Refining a minibinder against the OCT domain of Obg

The binder covers a surface of the OCT domain of the GTPase Obg from Lactobacillus johnsonii where a helix runs beside a strand near the end of the chain. Aliphatic side chains from the helix and phenylalanines from the strand form a hydrophobic patch, with charged residues around its rim.

Target sequence: YKKPEDEGFKVERTGEHSFVVTGNKLERLVQRTNLDHTDGIMLLARKLKRLGVDEALRENGAVTGDDVSIADFTFEFVD

Starting binder, 71 residues: GLTPEEQEKFEKGMMELVGILLGMMDPRREEPITLEEVEARLRRNVAKFASPELIDKIVAEAREVFHPFTQ

Backbone model:
């Protein structure tokens, strides 16, 4: 089986109500995605779900209302 | 349509949908997030940087994204 390093990501708390998610492939995906189209938004959300980013945020203490940043874009975490 | 400045803000606002989508796709969720809640969260978060007209455009797109999830 292949090592997951290229598909890996890290979640780090950056403030009382903020987190950052980093990872080579994920950040490139966000930077290449056309965010002004619903297809791009759905692709990104599905990728984050498949990777378990929401689960990792939860494990790191994220709650509804916290800001999450990836590649200079931000969204509110909704649990 | 949009000016380059409005386009950048539109993309920023569209990114706010990702969190709501993740919440909707959570298999542990027992009650769906209503379209009313989607619009309220989006308007609140997007109002920080977008005009009322741009907010309305972003909300209109959100309705298209979330309609299948609320049925």

Helix 1 of the binder lies across this patch, setting Met14, Met15, Val18, Leu21 and Leu22 among target residues such as Ile41, Leu44, Ala45 and Phe75. The following loop and helices 2 and 3 meet the edges. All structures and outcomes here are computed, and none has been tested by experiment. Each round makes changes to the baseline, the best design so far.

1. In this binder, M15W+V18Y+D26S sharply reduces predicted binding. No reliable pose emerges, so only the old contacts offer clues. Binder Met15 and Val18 both rest against target Leu44 and Phe75, where two large rings may not fit. Serine also cannot keep the salt bridge from binder Asp26 to target Arg58. The starting design remains the baseline.

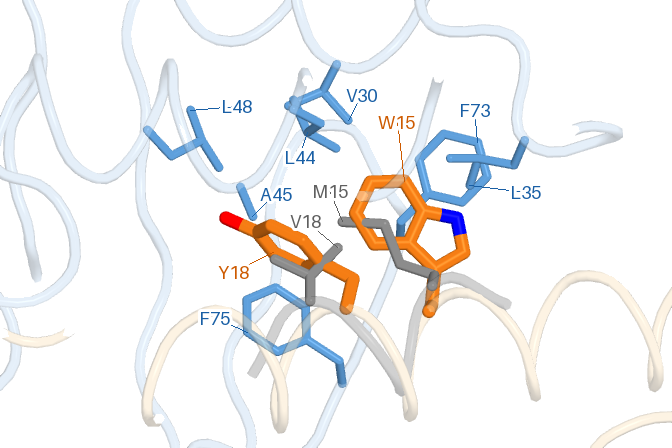
M15W and V18Y, with old side chains in gray, new ones in orange, and target residues including Leu44 and Phe75 in blue. Here and below, any dashes link polar atoms that lie close in one sampled model; the description keeps to bonds found in a majority of the models.

2. If M15F+E16Y+G23A is engineered into this binder, the target is predicted to find it a tighter partner. Binder Phe15 keeps methionine's contacts with target Leu44, Phe73 and Phe75 and adds Val30, Leu35, Ile70 and Thr74. Binder Tyr16 gives up a hydrogen bond to the backbone of target Glu76 and lies along Thr74 and Phe75, while binder Ala23 brings a methyl group to target Val78. Fuller hydrophobic coverage plausibly explains the gain, though no single change can claim it. All three carry forward.

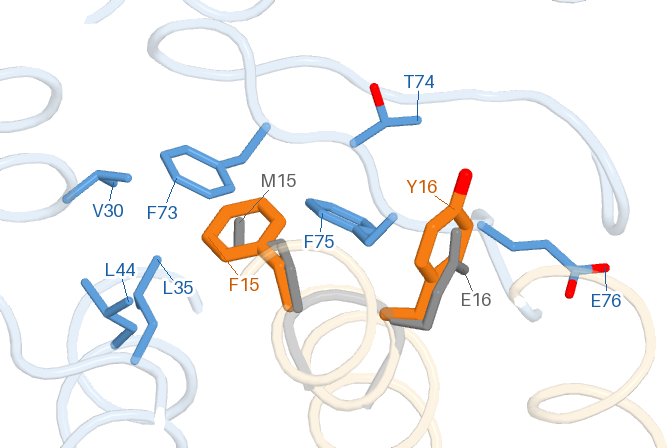
M15F and E16Y beside target Leu35, Leu44, Phe73, Thr74 and Phe75.

3. The F15Y+L21R+A23W variant, set against the baseline, is modelled as a much weaker binder, with no dependable pose. Tyrosine would push a hydroxyl into the largely nonpolar pocket around binder Phe15, arginine would bring charge to target Met42 and Ala45, and tryptophan could crowd target Val78. Any of these might be responsible, and none is kept.

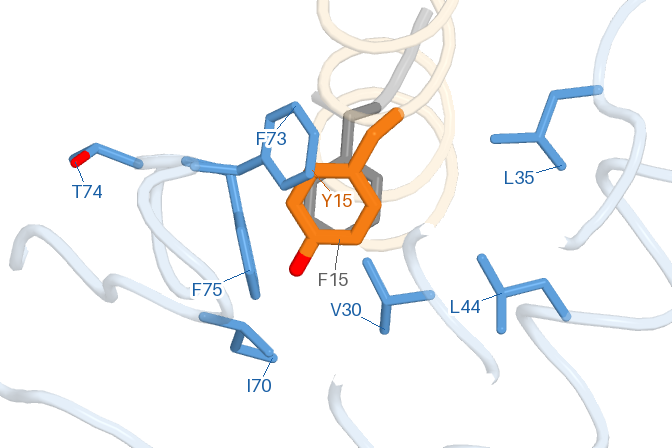
F15Y among target Val30, Leu35, Leu44, Ile70 and Phe73.

4. The computed effect of F15M+Y16F+D26S on binding is neutral. Binder Met15 reaches less of the pocket, but neighboring Val18 regains target Ile41 and Leu44, perhaps in compensation. Binder Phe16 still lies along the target strand without a hydroxyl. Binder Ser26 loses the salt bridge to target Arg58, which appears dispensable in this combination. The baseline stands.

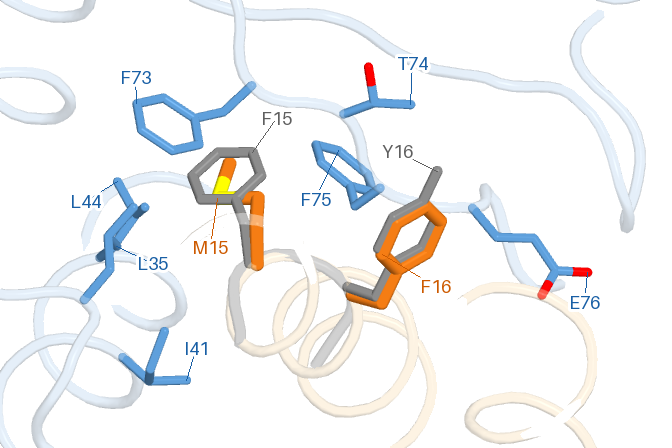
F15M and Y16F near target Leu44, Phe73, Phe75 and Glu76.

5. With Q7K+G19W+N45R, predicted binding comes out far weaker than for the baseline. Binder Gly19 only grazes the strand, whereas Trp19 reaches target Val53, Asp54, Leu57, Phe75 and Phe77. However, binder Phe15 and Tyr16 lose target Thr74, suggesting that the bulky ring displaces helix 1. Binder Lys7 drops a hydrogen bond to target Asp36, and binder Arg45 turns one with target Glu76 into a salt bridge. The set is discarded.

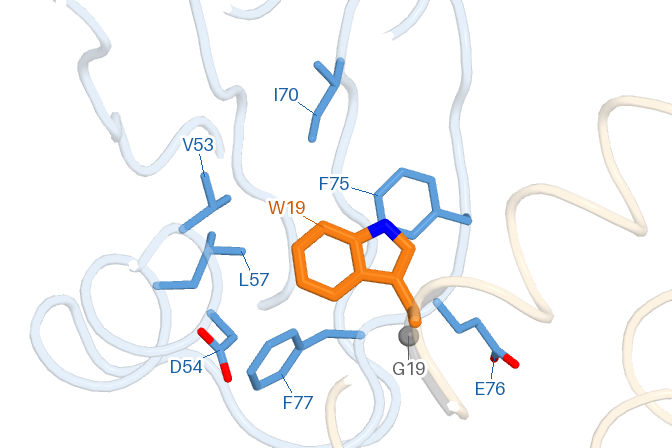
G19W with target Val53, Asp54, Leu57, Phe75 and Phe77.

6. In this binder, V18I+E61M boosts predicted binding. Binder Val18 touches target Phe75, and the slightly longer isoleucine also reaches Leu44 and Ala45. On helix 3, binder Met61 settles against target Thr38, which glutamate hardly reached. Either addition of nonpolar contact could account for the gain, and both changes enter the baseline.

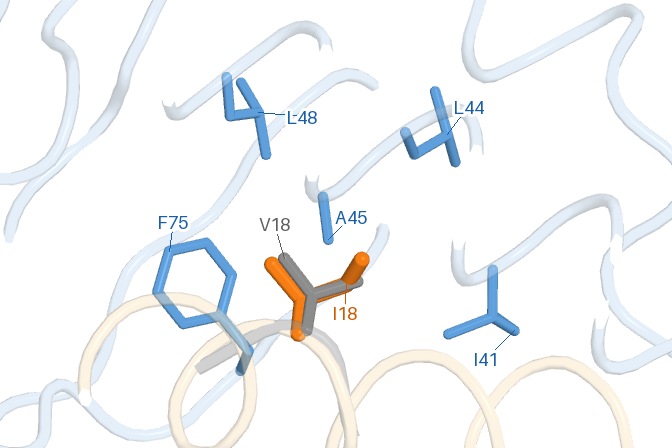
V18I beside target Leu44, Ala45 and Phe75.

7. If E11R+F15M+D26A is built in, the target is expected to find the binder a much looser partner. The binder adopts a different pose, in which its Met15 meets target Leu35 and Ile41, away from the strand's phenylalanines. Binder Arg11 only skims target Leu35, and binder Ala26 cannot pair with target Arg58. The contacts do not reveal which change drives the shift, and the baseline is retained.

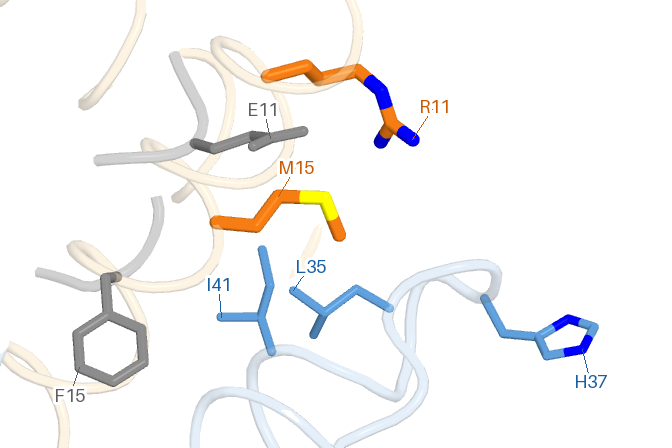
F15M and E11R near target Leu35, His37 and Ile41, with the old binder laid onto the new pose.

8. The G19W+R28Q variant is predicted to be a far weaker binder than the baseline. Binder Gln28 removes a positive charge from beside target Arg58, which ought to ease repulsion. Binder Trp19 again reaches target Leu57 and Phe77, while binder Phe15 loses target Ile70. Tryptophan at this position has now accompanied two large losses, so a side chain may add contacts yet still fit poorly. Neither change stays.

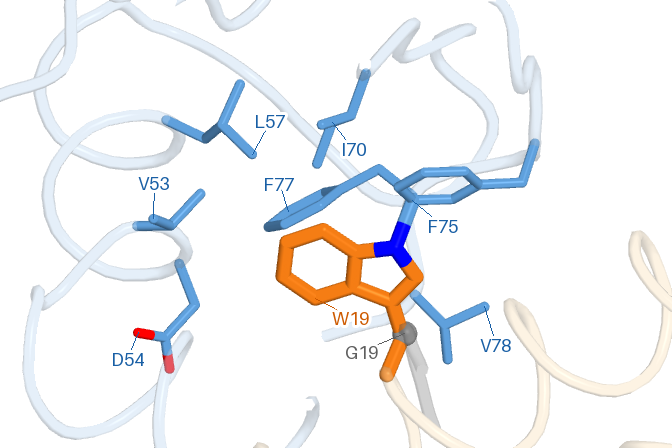
G19W among target Asp54, Leu57, Phe75 and Phe77.

9. The modelled effect of D26V+I33A+R41K on binding is strongly detrimental. Binder Val26 forfeits the salt bridge to target Arg58. Binder Lys41 on helix 2 still pairs with target Glu76 but no longer leans on Val78, and binder Ala33 loses a faint contact with that same valine. At the center, binder Phe15 parts from target Leu44, hinting that changes at the edge can spread inward. All three are dropped.

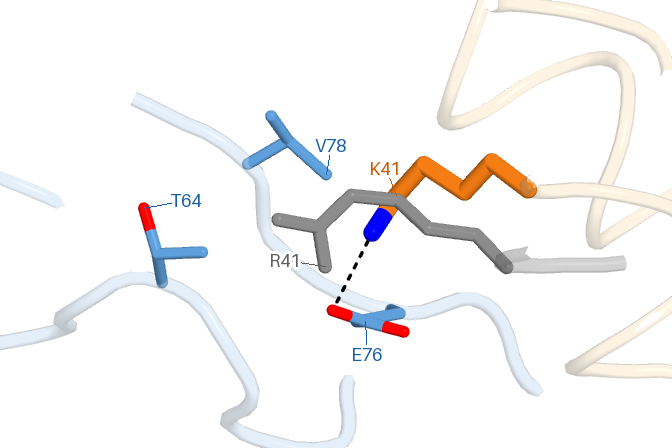
R41K with target Thr64, Glu76 and Val78.

10. With E11R+F15M, computed binding comes out about equal to the baseline, which is kept. Binder Arg11 replaces a like-charge encounter with a salt bridge to target Asp36, while binder Met15 holds target Leu44, Phe73 and Phe75. Round 7 differs only by D26A, which therefore accounts for the large loss in that background. Since serine is tolerated in round 4, binder position 26 may need polarity more than the salt bridge itself.

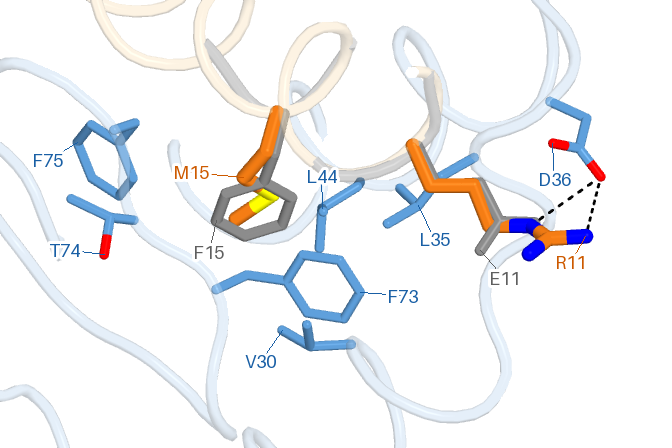
F15M and E11R beside target Leu35, Asp36, Leu44 and Phe73.

11. In this binder, E11K+L21Y+R29A reduces predicted binding. Binder Tyr21 keeps target Met42 and Ala45 and adds Ile41, and binder Lys11 touches target Asp36 without forming a salt bridge. Hydrogen bonds disappear at both ends of the site, from binder Gln7 to target Asp36 and from binder Arg29 to the backbone of target Asp79. Those losses may outweigh the extra packing, and the changes are set aside.

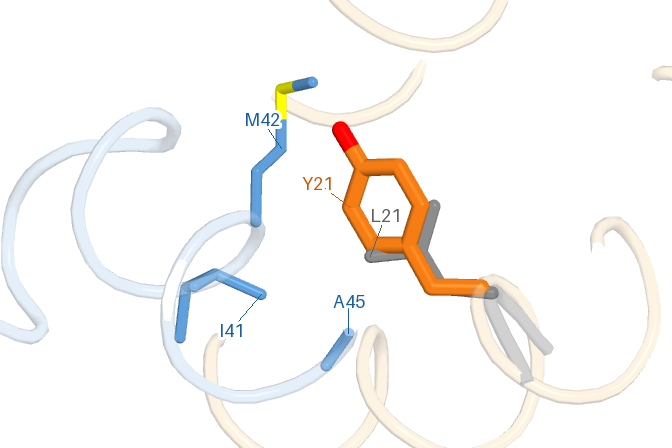
L21Y against target Ile41, Met42 and Ala45.

12. If M14I+F15T is engineered in, the target is predicted to find the binder a far looser partner. Binder Ile14 retains target Leu35 and Ile41. Binder Thr15 touches target Phe73 and hydrogen-bonds to the backbone of Thr74, but abandons the rest of the pocket. A short polar side chain is probably a poor substitute for buried hydrophobic bulk. The baseline holds.

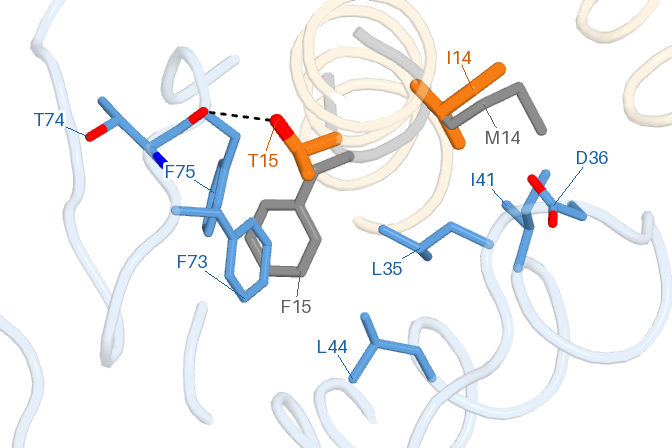
F15T and M14I with target Leu35, Ile41, Phe73 and Thr74.

13. The I18P+V65Y variant, set against the baseline, is computed to be a much weaker binder, and its placement is uncertain. Proline lacks the amide hydrogen that a helix relies on, so it probably distorts helix 1 where binder Ile18 meets target Leu44, Ala45 and Phe75. Binder Tyr65 could also crowd target Thr38. Both changes are rejected.

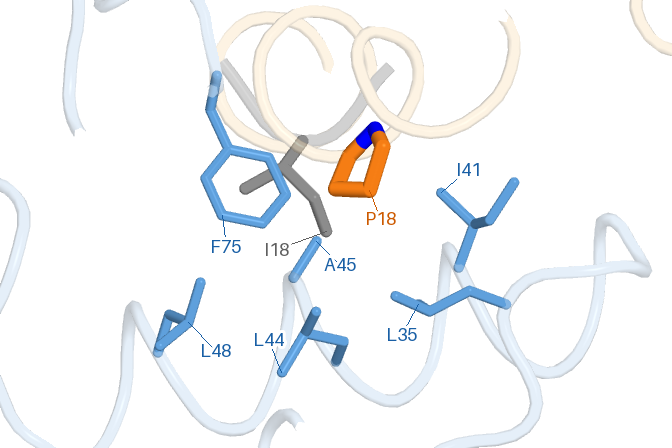
I18P near target Ile41, Leu44, Ala45 and Phe75.

14. The predicted effect of E11K+I33S on binding is detrimental. Binder Lys11 contacts target Leu35 and Phe73 without pairing with Asp36, and binder Phe15 loses target Leu35. Binder Ile33 scarcely touches the target, so any cost of serine might arise within the binder's own loop, though the contacts cannot establish that. Neither change carries forward.

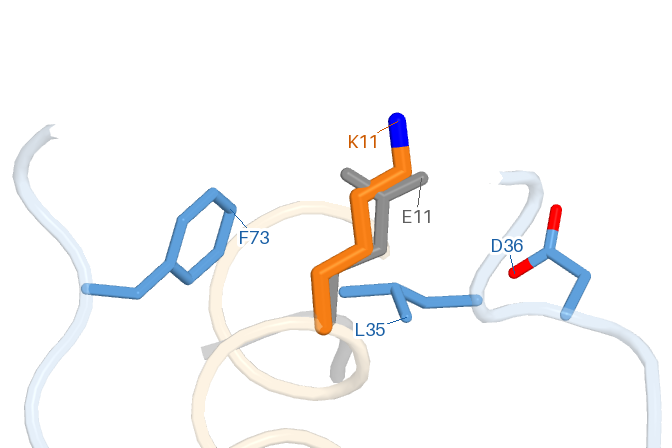
E11K beside target Leu35, Asp36 and Phe73.

15. With E11R+R29A+M61R, modelled binding comes out weaker than for the baseline. Binder Arg11 touches target Asp36 and binder Arg61 hydrogen-bonds to its backbone, but binder Gln7, Phe10 and Met14 all lose that residue. As in round 11, binder Ala29 gives up the hydrogen bond to target Asp79. Added positive charge seems only to reshuffle contacts at this rim, and the baseline is unchanged.

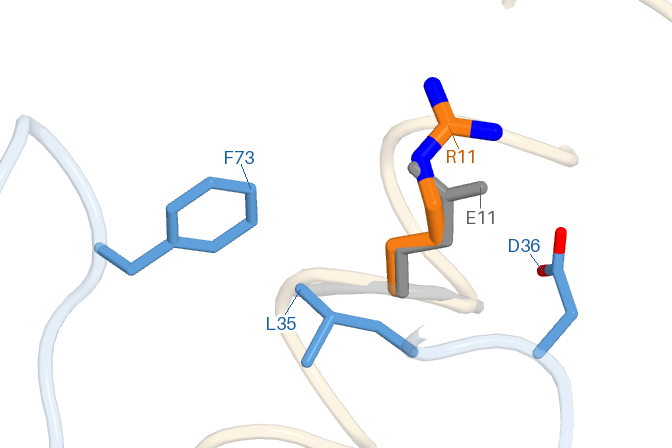
E11R with target Leu35, Asp36 and Phe73.

16. In this binder, F15M+I18V+P68L boosts predicted binding. Binder positions 15 and 18 return to their starting residues, with Met15 on target Leu44, Phe73 and Phe75, and Val18 on target Ile41, Leu44 and Ala45. Binder Pro68 made no lasting contact, whereas Leu68 covers target Thr38 and Met42. Nearby, binder Met61 shifts to target Ile41 and binder Glu64 reaches target Thr38. Replacing proline may let helix 3 sit more closely, although no variant tests that alone. This becomes the baseline.

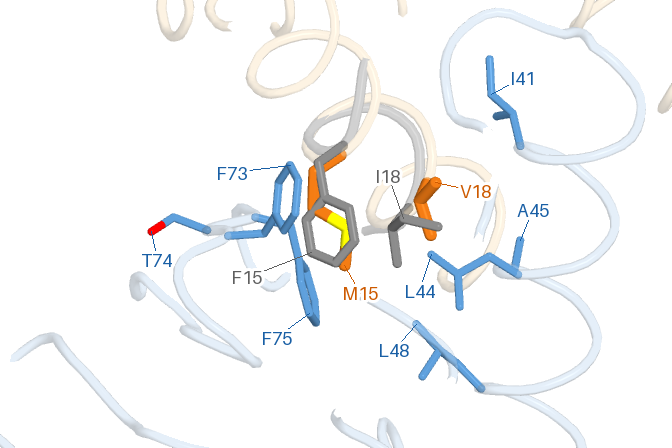
F15M and I18V among target Ile41, Leu44, Ala45, Phe73 and Phe75.

17. If Q7F+R41E is introduced, the target is expected to find the binder an essentially unchanged partner. Binder Phe7 exchanges a hydrogen bond for packing against target Asp36. Binder Glu41 replaces the salt bridge to target Glu76 with a like charge. Either that bridge contributes little or gains elsewhere, such as binder Phe10 on target Asp36, offset its loss. The baseline stays.

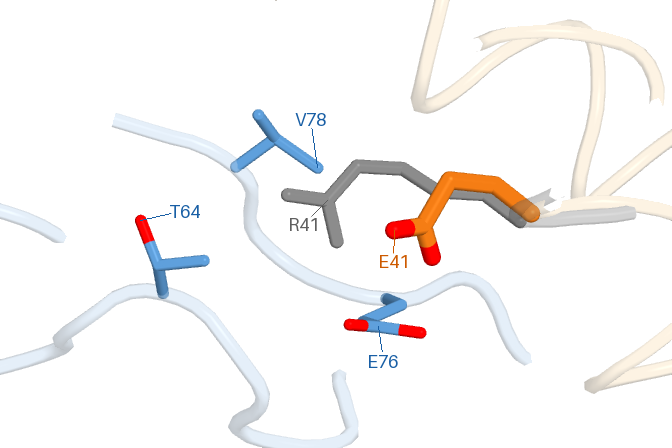
R41E near target Thr64, Glu76 and Val78.

18. The M14I+L68I variant is modelled as roughly equivalent to the baseline and is not adopted. Binder Ile14 preserves the contacts with target Leu35 and Ile41, while binder Ile68 keeps target Thr38 but loses Met42. Both sites appear to accept another aliphatic shape, which makes F15T the likelier cause of the loss in round 12.

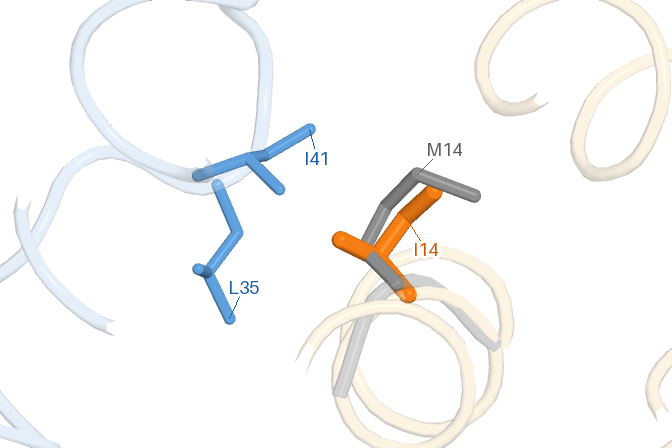
M14I against target Leu35 and Ile41.

19. The computed effect of Y16S+A23L+R44K on binding is strongly detrimental. Binder Tyr16 spans target Thr74, Phe75 and Glu76, whereas serine only brushes Phe75. Binder Leu23 adds target Asp79, but binder Val18 and Leu21 lose target Ile41. Binder position 44 stays off the interface. The missing ring, crowding by leucine, or both may unseat helix 1, and the changes are discarded.

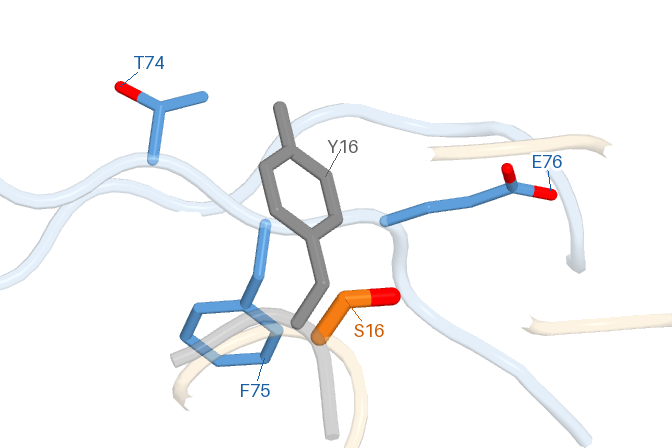
Y16S beside target Thr74, Phe75 and Glu76.

The best design overall comes from round 16. It differs from the start by E16Y+G23A+E61M+P68L and is predicted to bind far better, with a confidently modelled interface.

Final sequence: GLTPEEQEKFEKGMMYLVGILLAMMDPRREEPITLEEVEARLRRNVAKFASPELIDKIVAMAREVFHLFTQ

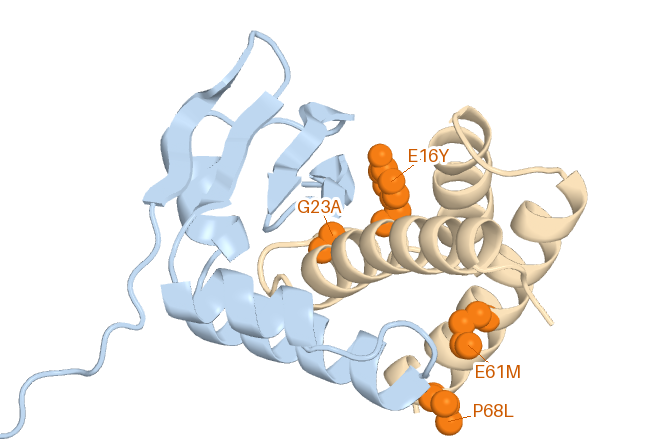
The whole final complex, with the target in pale blue, the binder in pale orange, and side chains that differ from the start as orange spheres.

The predictions favor a closely fitted hydrophobic face on binder helix 1. That means methionine or phenylalanine at position 15 against target Leu44, Phe73 and Phe75, valine or isoleucine at 18, and nonpolar support from 14, 17, 21, 22 and 25. Along the target strand, they favor an aromatic ring at binder position 16 and small residues at 19 and 23. On helix 3, nonpolar side chains at 61, 65 and 68 extend the interface over target Thr38, Ile41 and Met42.

At the rim, the predictions favor a polar residue at binder position 26 and keeping binder Arg29 and Ile33, while added positive charge near target Asp36 shows no net benefit. They disfavor designs with tryptophan at 19, threonine at 15, proline at 18, serine at 16, alanine or valine at 26, or several oversized side chains on helix 1. Most of these changes are tested only in combination, so the overall pattern is firmer than the verdict on any one substitution.